Mutations in an antibody Fv designed against a DUF2783 domain-containing protein from Pseudomonadota

Target sequence: MNNKSLNRAPNIPDPDGFYEELINAQRDLSDEQADIFVSKLALILANHVGERAVLREALGLARNNTLSMNE

Starting Fv, numbered sequentially along each chain: VH: EVQLVESGGGLVKPGGSLRLSCAASGFTFSDVSMNWVRQAPGKGLEWVGRILPKLYGYPTDYAAPVKGRFTISRDDSKNTLYLQMNSLKSEDTAVYYCTTKVFDFRRRTLSDYWGQGTLVTVSS VL: QSVLTQPPSVSGAPGQRVTISCTGSSSNIGGGYYVYWYQQLPGTAPKLIIYGNSYRASGVPDRFSASKSGPSASLAITGLQAEDEADYYCQSYDDSESPGYVFGTGTKVTVL

All structures and binding changes were computed with a structure prediction model, not measured.

Taken on its own, VH G57R appeared to favor predicted binding. The CDR-H2 glycine had made no steady contact, whereas the arginine packed against target R8, and VL Y33 gained contact with target P13. Arginines can stack despite their like charges, so the added packing may have outweighed the repulsion. This variant became the parent.

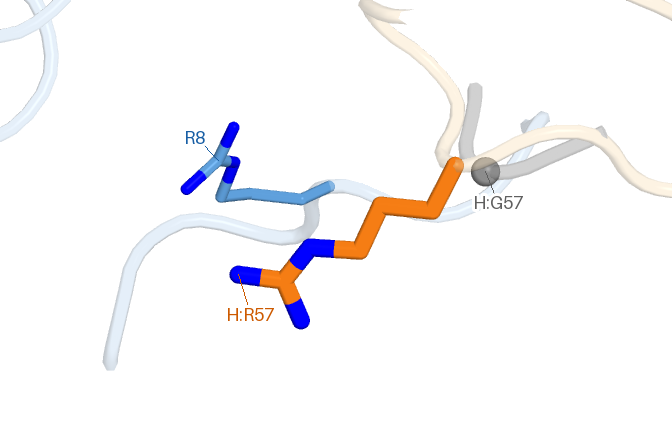
VH G57R beside target R8, with the old side chain in gray, the new one in orange and target residues in blue. These views use one predicted model apiece and draw its polar contacts as dashes; the discussion ignores those that don't recur across predictions.

The variant combining VH R108L and VL Y55E was flagged for lower predicted affinity. In CDR-H3, R108 had packed on target Q26 and A34, hydrogen-bonded to the L29 backbone and formed a salt bridge with D31. Leucine touched target I23 and Q26 but could make neither polar bond. In CDR-L2, glutamate lost the tyrosine's packing on target N24 and R27. Either loss could have been responsible, and the parent was retained.

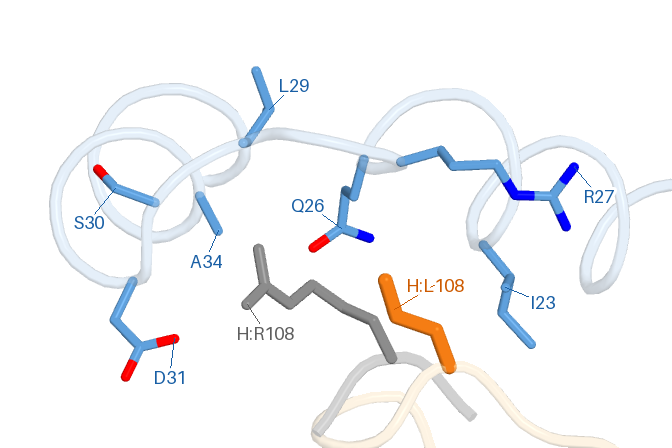
VH R108L with target I23, Q26, L29, D31 and A34.

Relative to the parent, VH D104V reduced modelled binding. This CDR-H3 aspartate had only grazed target I23, and valine made no steady contact. Elsewhere, VH Y56 lost its hydrogen bond to target Y19, VH F103 its packing on target D16, and VL Y101 its packing on target D14. The aspartate may therefore have helped indirectly, by shaping the loop.

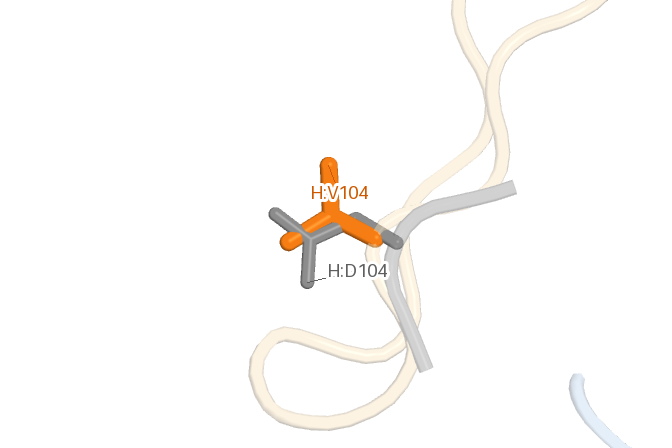
VH D104V, with no target residue near enough to be drawn.

Modelling VL Y33Q suggested poorer binding to the target. The CDR-L1 tyrosine had rested on target P13 and D14, and glutamine held neither. Although VL Y93 gained a hydrogen bond to the target P13 backbone, this apparently did not replace the broad surface of the aromatic ring.

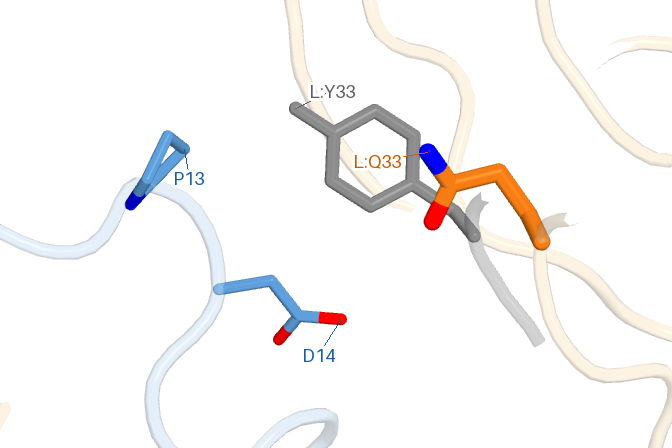
VL Y33Q with target P13 and D14.

Applied to the parent, VL Y34H was predicted to be detrimental to binding. The CDR-L1 tyrosine had packed on target E20 and E21 and hydrogen-bonded to N24. Histidine instead touched target G17 and E20 and bonded to E20, while the CDR-H2 contacts shifted. The smaller ring probably lacked the reach to span this stretch of helix.

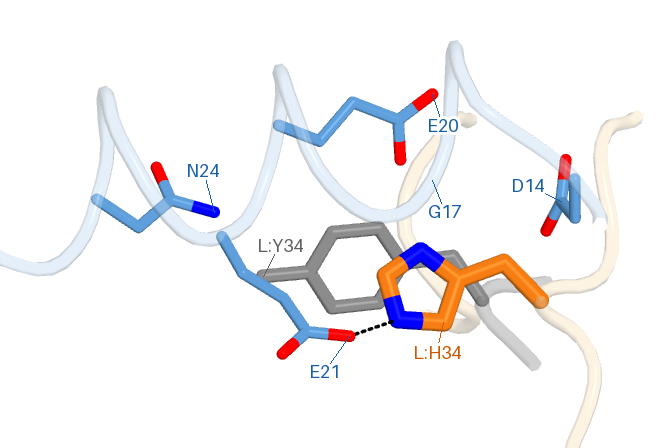
VL Y34H with target G17, E20, E21 and N24.

With VL Y34K and VL Y93S, the Fv was expected to bind less tightly. Lysine formed a salt bridge with target E21 but gave up E20 and N24. In CDR-L3, serine hydrogen-bonded to target D14 but lost the tyrosine's packing on P13. The effects could not be separated, but new polar bonds seemed a poor exchange for two rings, and neither mutation was kept.

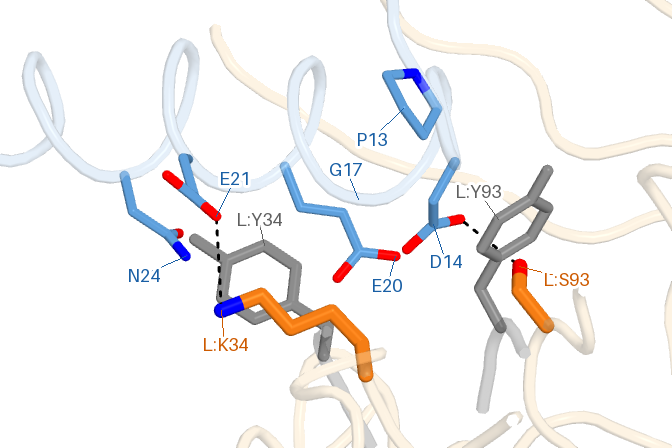
VL Y34K and Y93S with target P13, D14, E20, E21 and N24.

Taken together, VH P59K and VH F103Y appeared to disfavor predicted binding. The CDR-H2 lysine touched target P10, as proline had. The CDR-H3 tyrosine preserved the phenylalanine's packing on target D16, Y19, E20 and I23 and added a hydrogen bond to the D16 backbone. Only the contact of VL Y33 with target P13 was lost, so the contacts did little to explain the decline.

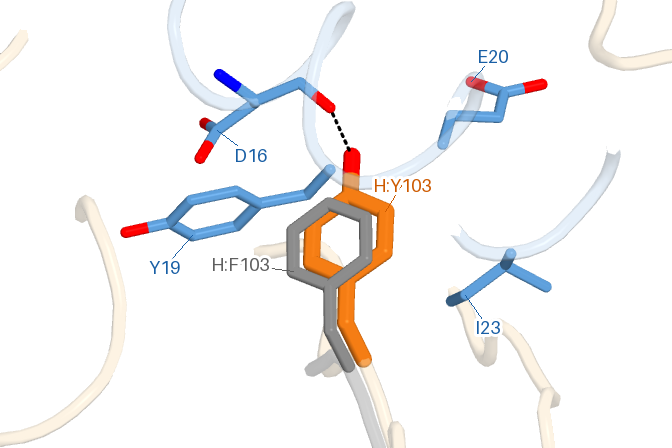
VH F103Y with target D16, Y19, E20 and I23.

For VH L55I, predicted affinity was flat. The CDR-H2 leucine had brushed target R8 and Y19, and isoleucine brushed only R8. Neither aliphatic isomer engaged the target much, and the parent kept its leucine.

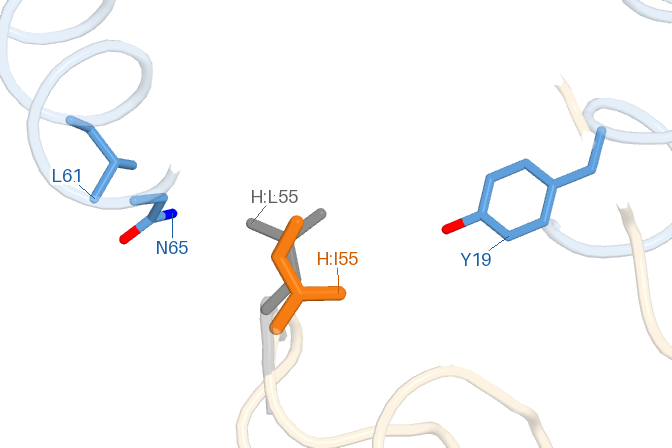
VH L55I with target Y19, L61 and N65.

Compared with the parent, VH R108K sharply reduced modelled binding. The complex could no longer be placed with confidence, so no lysine contacts could be assigned. Positive charge alone evidently did not suffice, and arginine's longer reach and forked guanidinium group may have been needed to engage target D31 and the L29 backbone together. The contacts did not explain why the earlier leucine-containing variant had suffered less.

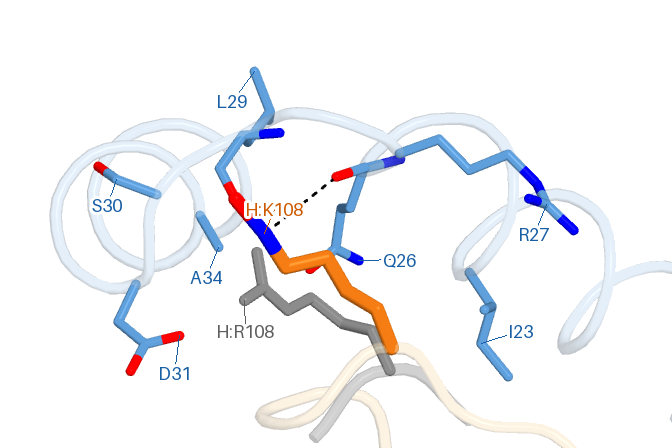
VH R108K with target Q26, L29, D31 and A34.

The prediction for VL Y36F suggested poorer binding. The CDR-L1 tyrosine had packed on target E20 and hydrogen-bonded to it, whereas phenylalanine lay against target D16. Other contacts rearranged, with VH K101 gaining a salt bridge to target D16 and VH Y56 leaving target P10. Since only a hydroxyl had been removed, its bond to E20 probably helped to position the Fv.

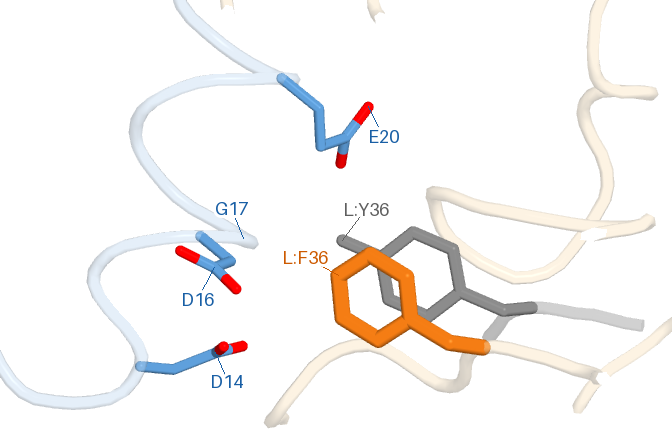
VL Y36F with target D16 and E20.

In the same parent, VH L110R was predicted to be beneficial for binding. The CDR-H3 leucine had simply packed on target E20. Arginine kept that packing and added a salt bridge, although the VL G52 backbone lost its hydrogen bond to the same glutamate. A long cationic side chain plausibly suited this acidic site better, and the mutation was carried forward.

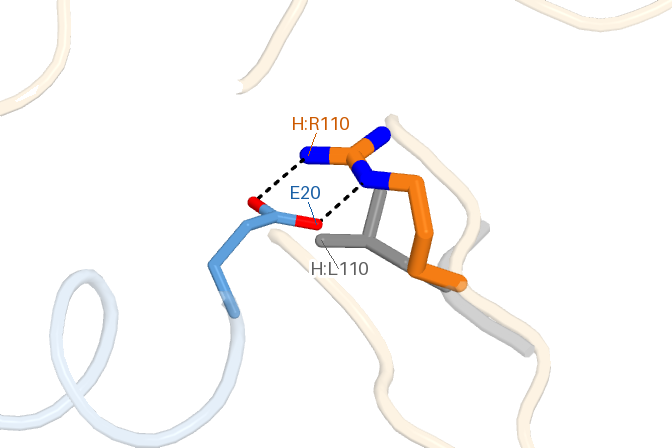
VH L110R with target E20.

With VH T109G, the Fv was expected to bind less well than the new parent. Threonine and glycine both made only glancing contact with target I23, so the contacts offered no explanation. Glycine may have loosened CDR-H3 between its two salt-bridging arginines.

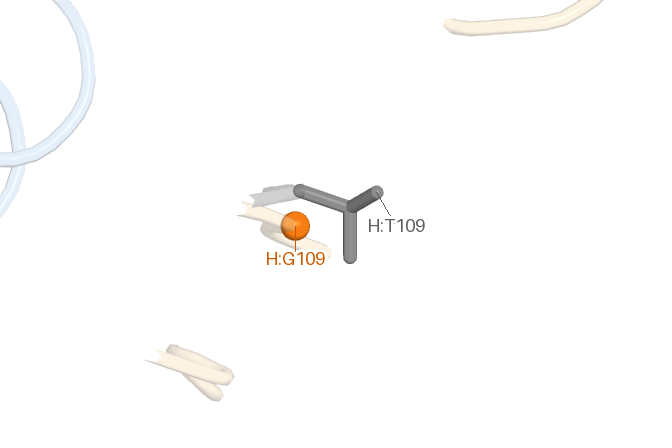
VH T109G, with no target residue close enough to be shown.

As a pair, VH L55Y and VL S54I appeared to favor predicted binding. Where leucine had scarcely reached the target, tyrosine packed on target R8, and its backbone hydrogen-bonded to that residue. Aromatic rings pair well with arginine, which made this the likelier source of the gain, since position 54 in CDR-L2 made no steady contact before or after. Neither mutation was tested alone, however, and both entered the parent.

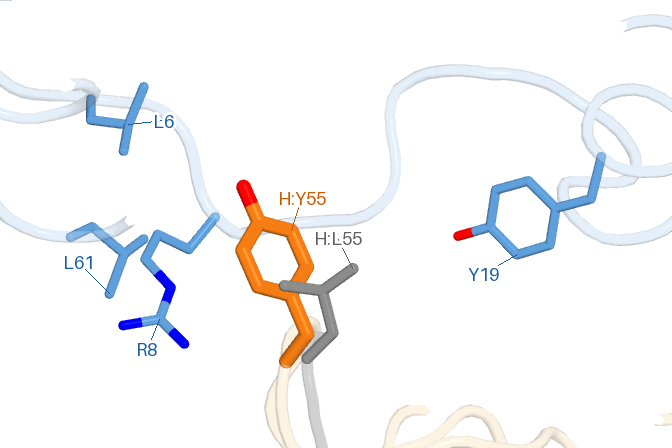
VH L55Y with target L6, R8, Y19 and L61.

The variant carrying VH Y55D and VL Y93R showed a steep fall in predicted affinity. Despite its complementary charge, aspartate made only marginal contact with target R8. Arginine formed a salt bridge with target D14 but lost P13. VL Y33 also left target P13 and D14, and VH L52 left target P10. The blame could not be divided, but charge pairing again seemed unable to replace aromatic packing, and the parent stood.

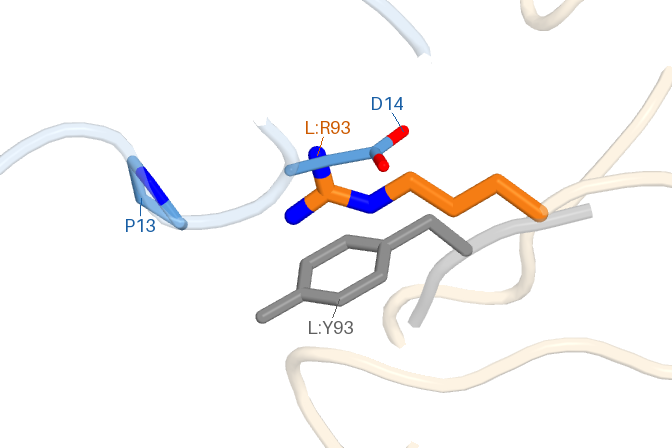
VL Y93R with target P13 and D14.

Relative to the parent, VL G31A did essentially nothing to modelled binding. Neither residue at this CDR-L1 position steadily contacted the target. The extra methyl group seemed to be tolerated, but it was not adopted.

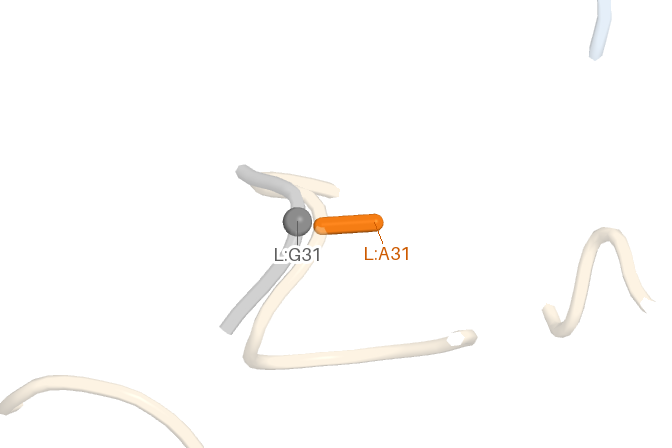
VL G31A, with no target residue within drawing range.

Modelling VH D31E suggested unchanged binding. This CDR-H1 position lacked a steady target contact with either acid, so the longer side chain apparently found no partner. The aspartate was retained.

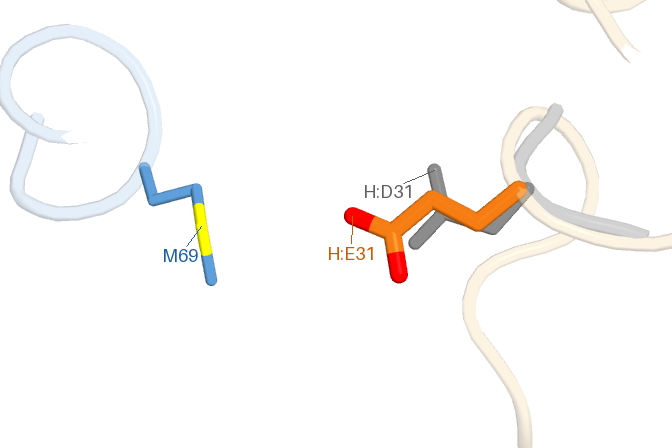
VH D31E with target M69.

Applied together, VH K101R and VL Y51Q were predicted to be neutral for binding. The CDR-H3 lysine had grazed target D16 and E20, and arginine grazed only E20. At the framework position, glutamine kept the tyrosine's packing on target E20 but hydrogen-bonded to N24 instead of R27. VH S33 also gained a hydrogen bond to target D16. These exchanges may have balanced out, and neither mutation was kept.

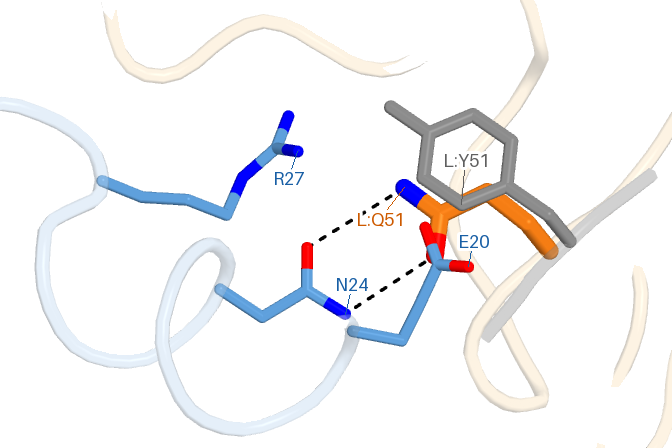
VL Y51Q with target E20, N24 and R27.

The best design overall carried VH L55Y, VH G57R, VH L110R and VL S54I. It was predicted to bind far better than the starting Fv, with moderate confidence in the modelled interface.

Final Fv: VH: EVQLVESGGGLVKPGGSLRLSCAASGFTFSDVSMNWVRQAPGKGLEWVGRILPKYYRYPTDYAAPVKGRFTISRDDSKNTLYLQMNSLKSEDTAVYYCTTKVFDFRRRTRSDYWGQGTLVTVSS VL: QSVLTQPPSVSGAPGQRVTISCTGSSSNIGGGYYVYWYQQLPGTAPKLIIYGNIYRASGVPDRFSASKSGPSASLAITGLQAEDEADYYCQSYDDSESPGYVFGTGTKVTVL

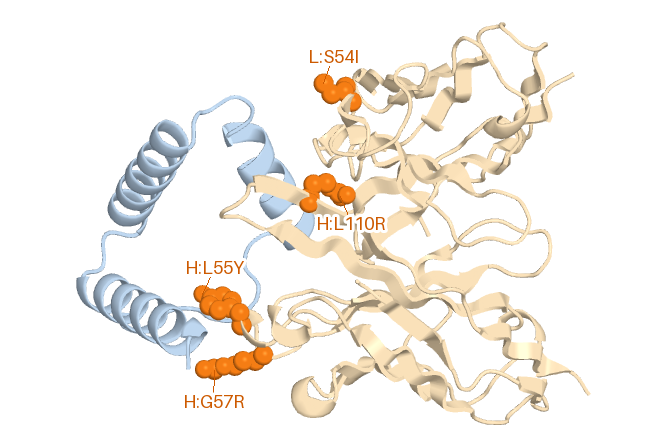
The final complex, with the target in pale blue, the Fv in pale orange and side chains that differ from the start as orange spheres.

Overall, the predictions favored an aromatic-rich surface supported by well-placed arginines. On the target helix, VH F103 and F105 together covered target D16, Y19, E20, L22 and I23, and VH Y56 hydrogen-bonded to target Y19. Target E20 was best served by arginine at VH 110 and a tyrosine hydroxyl at VL 36, with tyrosines at VL 34 and 55 reaching target N24. Target D31 and the L29 backbone called for arginine at VH 108. Along the target's N-terminal loop, the favored designs placed large side chains at VH 55 and 57 beside R8, and tyrosines at VL 33, 93 and 101 over P13 and D14.

The predictions argued against replacing VH R108, even with lysine, and against trading the contacting CDR tyrosines for smaller or charged residues, even when a salt bridge resulted. They also favored preserving VH D104 and T109, which hardly touched the target but may have supported CDR-H3.